A methionine on a helix of the target, an SCP2 domain-containing protein, lies among several heavy-chain side chains of the starting antibody Fv. Around it spreads a largely nonpolar surface, bordered by polar and charged residues that meet the light chain. Every structure and outcome here is computed, and none is measured.

Target: MSKWLSQEWLDETRKMAEGQPDRPGASARMQYVVTGAPDGDIEYYWVLENGKILESQLGRLDDAEVTLTTGYDDAMKIQKGELDANAAFMQGKVKVTGNMAKVMSLLPITNSPEYKQLQAEISAITEF

Starting design: VH: QVQLQQSGAELVKPGASVKLSCKASGYSYTFSLIHWVKQRPGQGLEWIGEILYKLGLPNYNQIFEGKATLTVDKSSTTAYLQLSSLTSEDSAVYYCARSDSPIGGIQYWGQGTSVTVSS VL: DIVMTQSPSSLTVTAGEKVTMTCKSSQSLLDRNEKKDFLTWYQQIPGQPPKLLIYWASNRLSGVPDRFTGSGSGTDFTLTISSVQAEDLAVYYCQNFAHSSVTFGVGTKLELK

A model of the two together, with the target as the first chain:
């Protein structure tokens, strides 16, 4: 069990993701911002290459290609599986700025059975 | 077979709004960007914006913010462009167009919809 | 914002001649991960919608004649037509696809004499 959005949680989830299929062309420098957490906003980033997470770190990525911003409560519901991620995007609960072609390239991954299984496993090891 | 069917020509008055449609035929619209492009008579292509169909997530050219609204209706596989507060400067052909991963460009174009703003 | 600058604005040539037109971007279009430039060329024949010719700066779309060649990288790109045909009368647009504000160049008009 690791605390949600801690560096330990980011490291553990990156290791769990190593079993995901290779996805040629699914490469992006992704900034995440979770607003309104109890101790202030949480910023973290992923560096993705061909569907693999090369880096997963707290902080800001200077050359981010895509930024996703979500409120703390909505992000928690998504992580717990209580709010469908696609529905959250459709409802405007996830704000996206940046290169939309990069976002498009990731959709086959985030909608795959392998990814949905991974998210269930991550939720199970997450301390909220 | 990817085809984009755009709604018919519009003759509208200044100050009105219009909603243009772009219906995809085919099943794999899911992971696509739908672009909207304006072209005034005798002029070049002007990108209005794009919407990521699966997520209903728009991205606008700054000069069209407040003028254009992009939406999707997933039950009918249709994308929409709404133009508000019309002026004569909005008289143009409006294209919808689709880009898919792994092609780095806009490979499918609709026939265009002519909008004429006339008093 | 990325500015796409095309030159020349127009060309008048005889069928069979070689034509070269350029497109410059104010920022690099090279994707550091894929090592490909997000630069696209379109042909628009009068009265028709645009048609994609070249993607990733140098890749011809299936069905595009091999007389069309895209080249360049980073900020400087070229479209070459090795032997112009009558059906090539059109406006040619370049477009960046690499950034959040997708932009077209103003176009190069090709005319035949």
């Amino acid at each position: 069990m690791s605390k949600w959005l801690s560096q330990e949680w980011l490291d553990e989830t990156r290791k769990m993701a190593e079993g995901q299929p290779d996805r040629p062309g699914a490469s992006a420098r992704m900034q995440y911002v979770v607003t309104g957490a109890p101790d202030g906003d949480i910023e973290y980033y992923w560096v993705l290459e061909n569907g693999k997470i090369l880096e997963s770190q707290l902080g800001r990525l200077d050359d981010a290609e895509v930024t996703l911003t979500t409120g703390y409560d909505d992000a928690m519901k998504i992580q717990k599986g209580e709010l469908d991620a696609n529905a959250a995007f459709m409802q405007g609960k996830v704000k996206v700025t940046g290169n939309m072609a990069k976002v498009m390239s990731l959709l086959p991954i985030t909608n795959s059975p392998e990814y949905k299984q991974l998210q269930a496993e991550i939720s199970a090891i997450t301390e909220f | 077979q990817v085809q984009l069917q755009q709604s018919g020509a519009e003759l509208v008055k200044p100050g009105a709004s219009v909603k243009l449609s772009c219906k995809a035929s085919g099943y794999s619209y899911t992971f696509s960007l739908i672009h909207w492009v304006k072209q005034r008579p005798g002029q070049g292509l002007e990108w209005i914006g794009e919407i990521l169909y699966k997520l209903g997530l728009p991205n606008y050219n700054q000069i069209f913010e407040g003028k254009a609204t992009l939406t999707v209706d997933k039950s009918s596989t249709t994308a929409y462009l709404q133009l508000s507060s019309l002026t004569s400067e909005d008289s143009a052909v409006y294209y919808c167009a689709r880009s898919d991963s792994p092609i780095g460009g806009i490979q499918y174009w609709g026939q265009g919809t002519s909008v004429t703003v006339s008093s | 914002d990325i500015v796409m600058t095309q030159s020349p604005s127009s060309l008048t040539v005889t069928a069979g001649e070689k034509v070269t037109m350029t497109c410059k971007s104010s920022q690099s279009l090279l994707d550091r991960n894929e090592k490909k430039d997000f630069l696209t060329w379109y042909q628009q024949i009068p009265g028709q919608p645009p048609k994609l010719l070249i993607y990733w700066a140098s890749n011809r779309l299936s069905g595009v004649p091999d007389r069309f060649t895209g080249s360049g990288s980073g900020t400087d790109f070229t479209l070459t037509i090795s032997s112009v045909q009558a059906e090539d009368l059109a406006v040619y647009y370049c477009q960046n696809f690499a950034h959040s504000s997708v932009t077209f160049g103003v176009g190069t008009k090709l005319e035949l004499k």

Binder residues carry H: for the heavy chain or L: for the light chain, and target residues have no prefix. Numbering runs sequentially along each chain. Each step is compared with the baseline, the best design so far, and a mutation is carried forward only where stated.

Step 1. Should H:F31I be considered a gain-of-binding variant?

Prediction: No, it loses a great deal of modelled binding. In CDR-H1, H:Phe31 rests against helical Leu107, Pro108 and Asn111. With isoleucine, no reliable complex emerges. A smaller, branched side chain probably cannot cover this surface as the flat ring does.

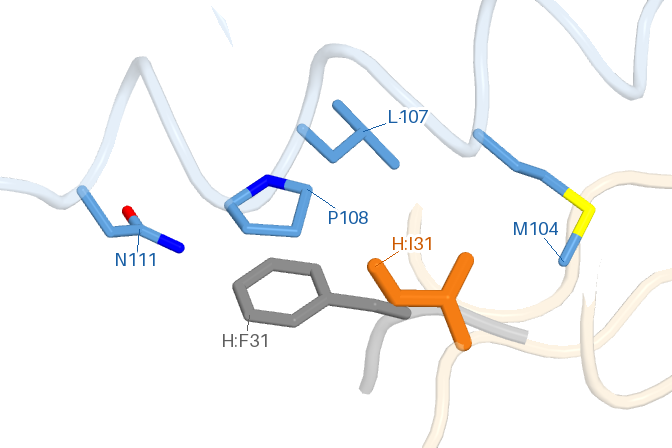
H:F31I beside Leu107, Pro108 and Asn111, with the old side chain gray, the new one orange and target residues blue. Throughout, dashed lines are the polar contacts of just the one model drawn; the discussion ignores those that don't recur across predictions.

Step 2. Is H:L55M a gain-of-affinity substitution?

Prediction: No, expected affinity falls sharply. H:Leu55 in CDR-H2 touches Asn86, Phe89 and Leu107, whereas the variant's placement is uncertain. Methionine is also nonpolar, so leucine's compact, branched shape seems to matter.

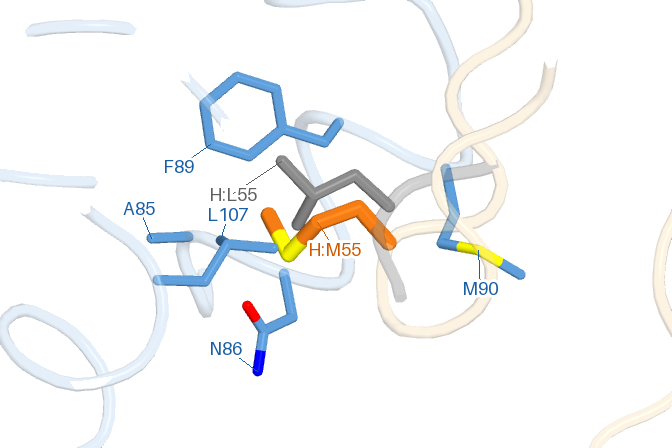
H:L55M with Asn86, Phe89, Met90 and Leu107.

Step 3. Does H:L33V cost us anything in binding to the target?

Prediction: Yes, the computed loss is large. H:Leu33 in CDR-H1 meets Met100, Ala101 and Met104. Valine is a carbon shorter and may not reach them, though the variant has no dependable model to confirm this.

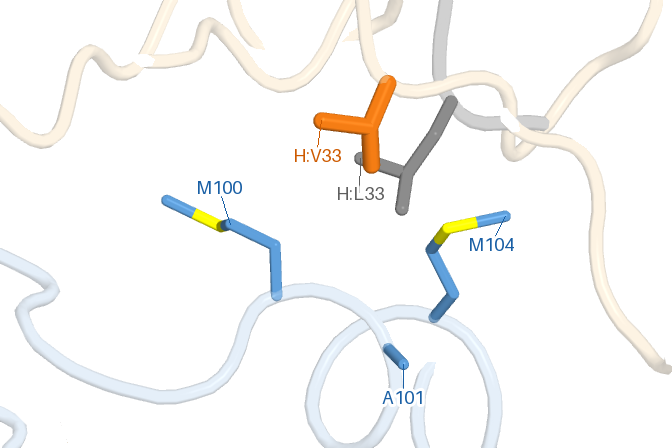
H:L33V with Met100, Ala101 and Met104.

Step 4. Is L:R32H predicted to improve on the baseline?

Prediction: No, it is a long step backward. L:Arg32 in CDR-L1 forms a salt bridge with Asp63, despite lying against the like-charged Arg29. The variant cannot be placed with confidence. Histidine, shorter and mostly neutral, would probably give up that bridge.

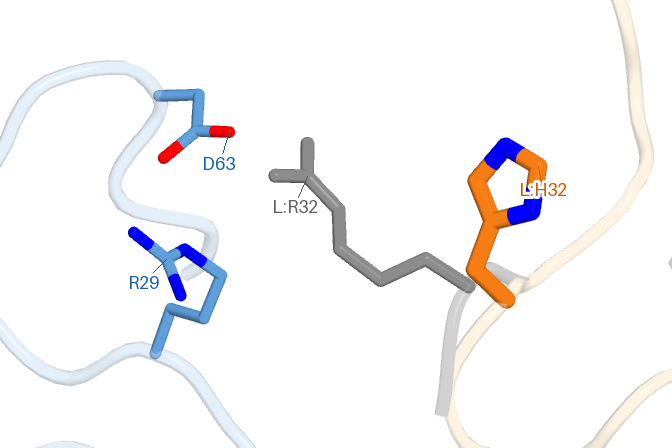
L:R32H with Arg29 and Asp63.

Step 5. Is H:S101T deleterious to binding of the target?

Prediction: Yes, it is modelled as strongly deleterious. H:Ser101 in CDR-H3 only grazes Met104 and Ser105, and threonine yields no trustworthy arrangement. Such light contacts do not explain the loss, although branching next to the backbone might disturb the loop.

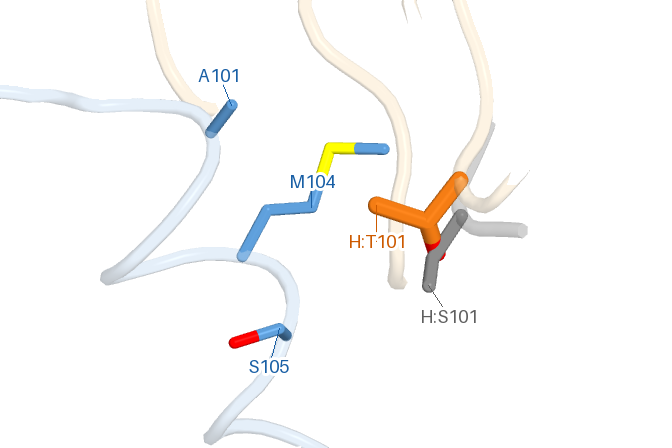
H:S101T with Ala101, Met104 and Ser105.

Step 6. Should H:L57F count as a gain-of-binding variant?

Prediction: No, expected binding drops steeply. H:Leu57 in CDR-H2 lies against Val96, on a strand, and Met100. The variant's contacts remain uncertain, but a rigid ring may be too bulky for this spot between strand and helix.

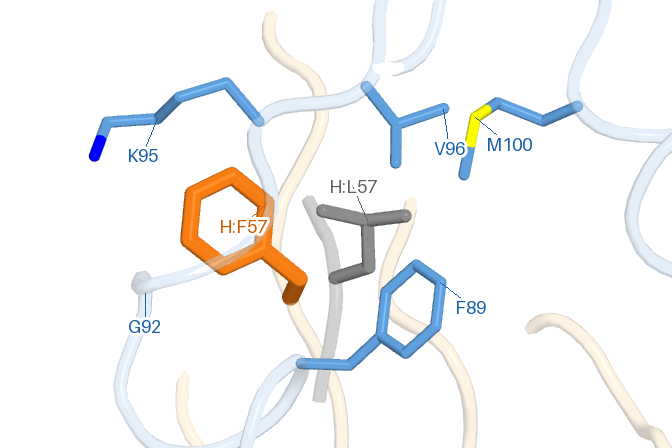
H:L57F laid onto the baseline's pose, with Phe89, Val96 and Met100.

Step 7. Is H:S101F a gain-of-affinity substitution?

Prediction: Yes, computed affinity improves, and this variant becomes the baseline. Where serine hardly reached the target, H:Phe101 presses against Gly25 in a loop and Ser105 on the helix. L:Glu34 also gains contact with Gly25. Glycine leaves its backbone accessible to a flat ring, which may explain why phenylalanine helps where the short, branched threonine does not.

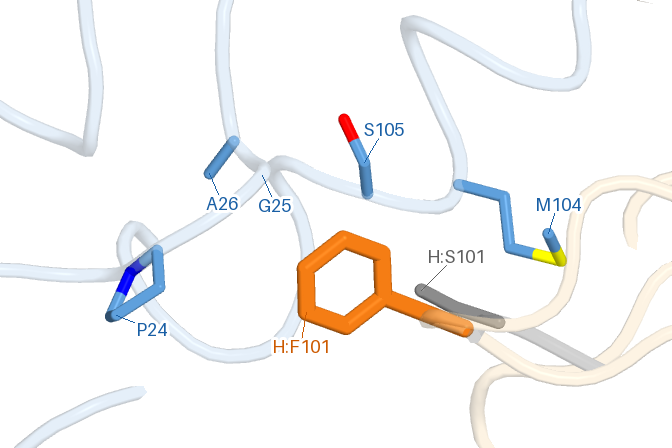
H:S101F with Pro24, Gly25, Ala26, Met104 and Ser105.

Step 8. Does H:L55H cost us anything in binding?

Prediction: Yes, much of the new baseline's modelled binding is lost. Leucine's contacts with Asn86, Phe89 and Leu107 give way to an unresolved interface. A polar ring is probably a poor partner for the two hydrophobic members of that group.

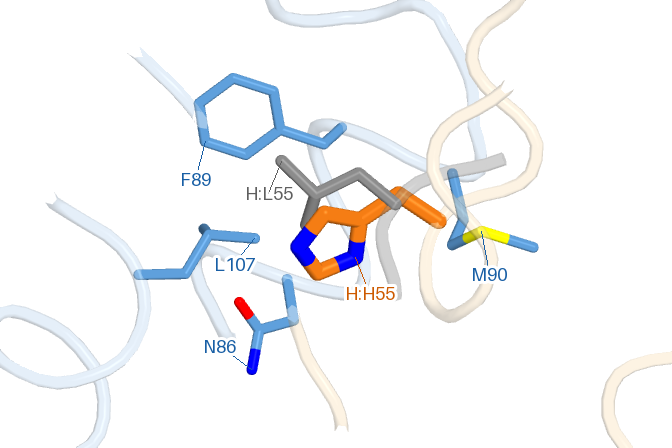
H:L55H laid onto the baseline's pose, with Asn86, Phe89 and Leu107.

Step 9. Is H:L55E predicted to be an improvement on the baseline?

Prediction: No, it falls far behind. No convincing complex forms in the model. Glutamate in leucine's place would bring a charge against Phe89 and Leu107, plausibly shedding water with no opposite charge to compensate.

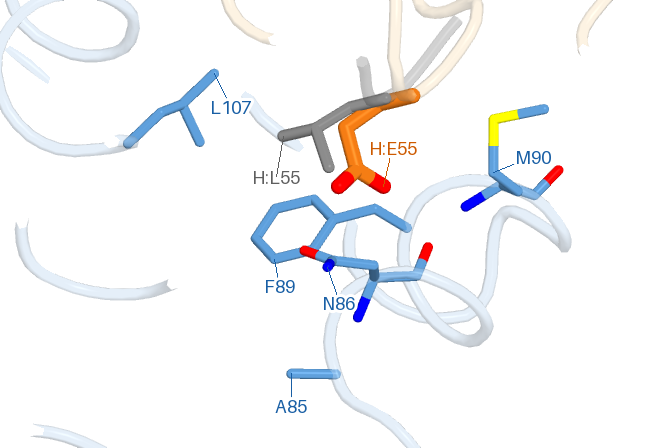
H:L55E laid onto the baseline's pose, with Asn86, Phe89, Met90 and Leu107.

Step 10. Is H:F101R deleterious to binding of the target?

Prediction: Yes, the expected harm is severe. The ring's contacts with Gly25 and Ser105 have no reliable counterpart with arginine. Length alone seems insufficient here, and a flexible, charged chain probably cannot replace an aromatic face.

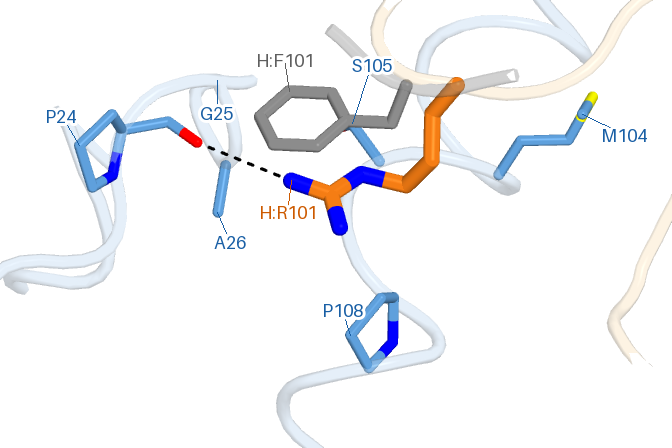
H:F101R with Gly25, Ala26, Ser105 and Pro108.

Step 11. Should H:L52F be considered a gain-of-binding variant?

Prediction: No, computed binding is far weaker. In the baseline, H:Leu52 of CDR-H2 nestles against Val103, Met104 and Leu107. Phenylalanine leaves the binder's position in doubt, perhaps because the larger ring crowds the helix.

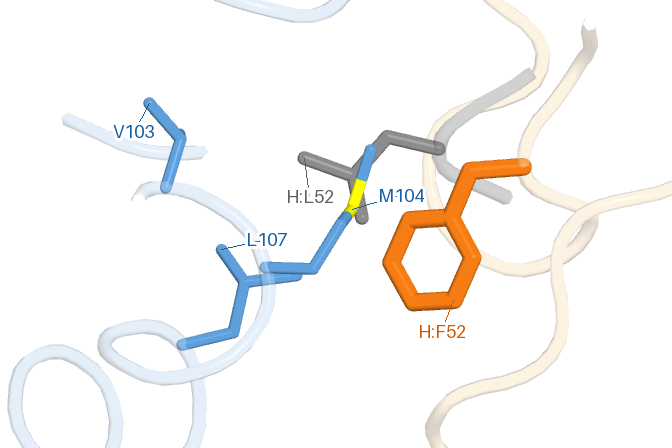
H:L52F with Val103, Met104 and Leu107.

Step 12. Is H:E50L a gain-of-affinity substitution?

Prediction: No, it greatly reduces expected affinity. H:Glu50 in CDR-H2 touches Met100, and the variant has no credible placement. Leucine would seem a natural neighbour for methionine, so this contact does not explain the result. Glutamate might instead support the antibody's own structure.

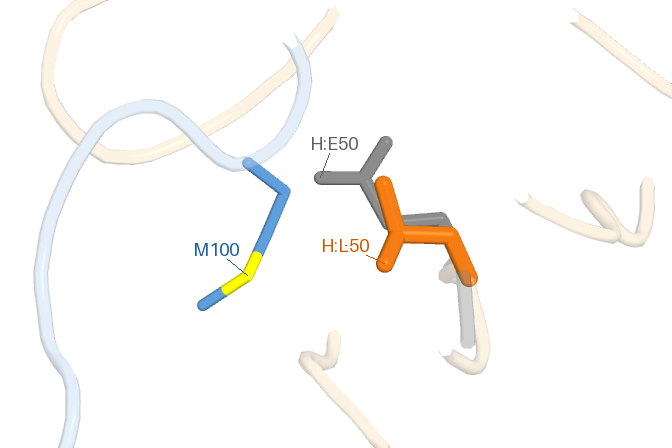
H:E50L laid onto the baseline's pose, with Met100.

Step 13. Does H:L52I cost us anything in binding to the target?

Prediction: Yes, the modelled cost is heavy. Isoleucine keeps Val103 and Met104 but trades Leu107 for Met100. Elsewhere, H:Ile103 gains Ala101 and Met104, while H:Leu33 loses Ala101 and H:Leu57 loses Phe89. Moving the branch point appears to shift packing across the interface, and the new contacts do not seem to repay those lost.

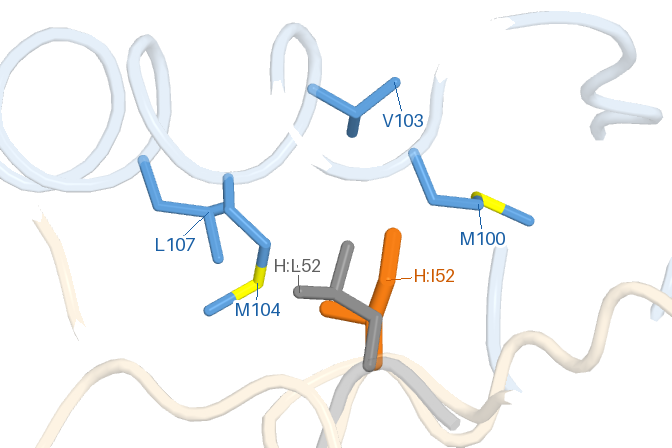
H:L52I with Met100, Val103, Met104 and Leu107.

Step 14. Is L:A98K predicted to improve on the baseline?

Prediction: No, the two are roughly equal, so alanine stays. This CDR-L3 position keeps its backbone hydrogen bond to Asn99, and lysine adds a salt bridge with Glu65. The attraction may be offset by the cost of taking charges out of water and restraining a long side chain.

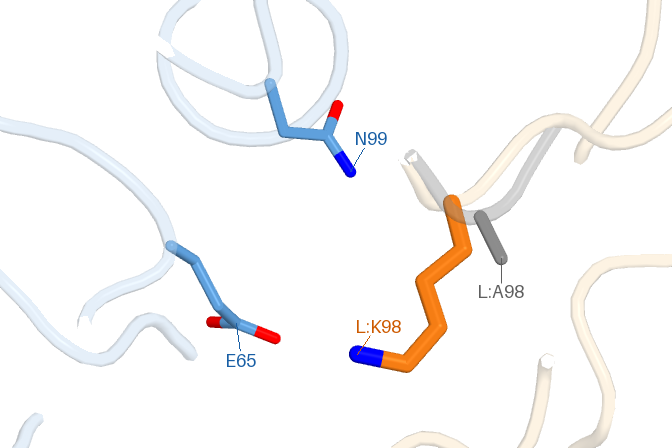
L:A98K with Glu65 and Asn99.

Step 15. Is L:S100Y deleterious to binding of the target?

Prediction: Yes, computed binding suffers badly. L:Ser100 in CDR-L3 sits against the loop residue Gly98, and so does tyrosine, leaving the loss unexplained by the contacts. There may be too little room to hold a large ring comfortably.

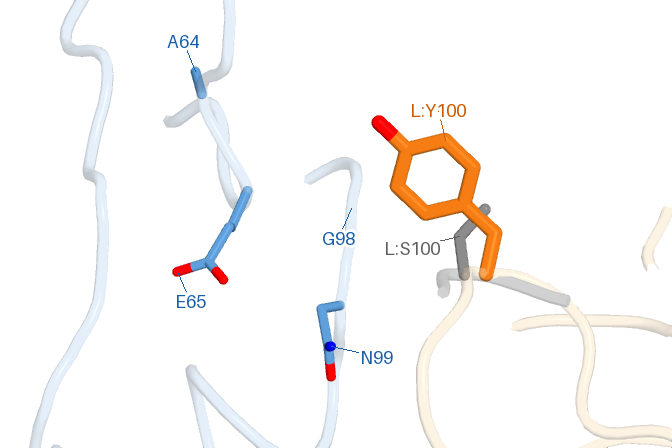
L:S100Y with Ala64, Glu65, Gly98 and Asn99.

Step 16. Should H:S99T be considered a gain-of-binding variant?

Prediction: Yes, it gains modelled binding and becomes the baseline. Both serine and threonine at this CDR-H3 position touch Met104, but H:Ile103 now reaches Ala101 and Ser105. The added methyl group may fill a small space and settle the loop against the helix.

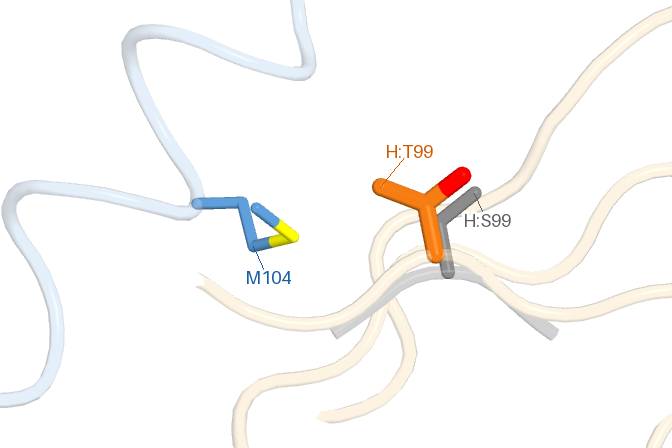
H:S99T with Met104.

The best design overall is H:S99T/H:S101F. It is predicted to be far better than the start, and its interface is modelled with confidence.

Final design: VH: QVQLQQSGAELVKPGASVKLSCKASGYSYTFSLIHWVKQRPGQGLEWIGEILYKLGLPNYNQIFEGKATLTVDKSSTTAYLQLSSLTSEDSAVYYCARTDFPIGGIQYWGQGTSVTVSS VL: DIVMTQSPSSLTVTAGEKVTMTCKSSQSLLDRNEKKDFLTWYQQIPGQPPKLLIYWASNRLSGVPDRFTGSGSGTDFTLTISSVQAEDLAVYYCQNFAHSSVTFGVGTKLELK

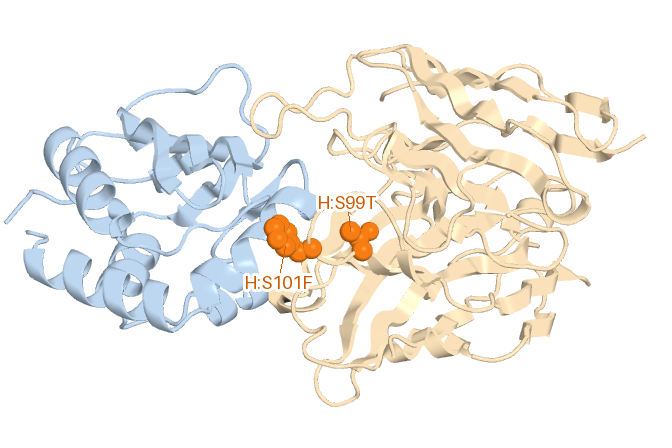
The whole final complex, with the target pale blue, the binder pale orange and the side chains of H:S99T/H:S101F as orange spheres.

For this target, the predictions favor closely fitted nonpolar side chains over Phe89, Met100, Met104 and Leu107. H:Phe31, H:Leu33, H:Leu52, H:Leu55 and H:Leu57 carry that surface, and every replacement tried for them fares far worse, even conservative ones. H:Glu50 is also preferred to leucine beside Met100. In CDR-H3, they favor the small H:Thr99 against Met104 and the aromatic H:Phe101 across Gly25, Ala26 and Ser105, with H:Ile103 lying along the helix.

At the polar border, the favored design pairs L:Arg32 with Asp63 and keeps the small L:Ser100 at Gly98. It also has a salt bridge from L:Asp31 to Lys102, and hydrogen bonds from L:Asn33 to Arg29 and Glu49 and from L:Glu34 to Ser27, though no step tests these. L:Ala98 bonds through its backbone, and lysine there brings no expected gain.

The predictions argue against shrinking H:Phe31 or H:Leu33, reshaping H:Leu52 or H:Leu55, and putting rings at H:Leu52, H:Leu57 or L:Ser100. They also disfavor polar or charged groups at H:Leu55, and threonine or arginine in place of H:Phe101.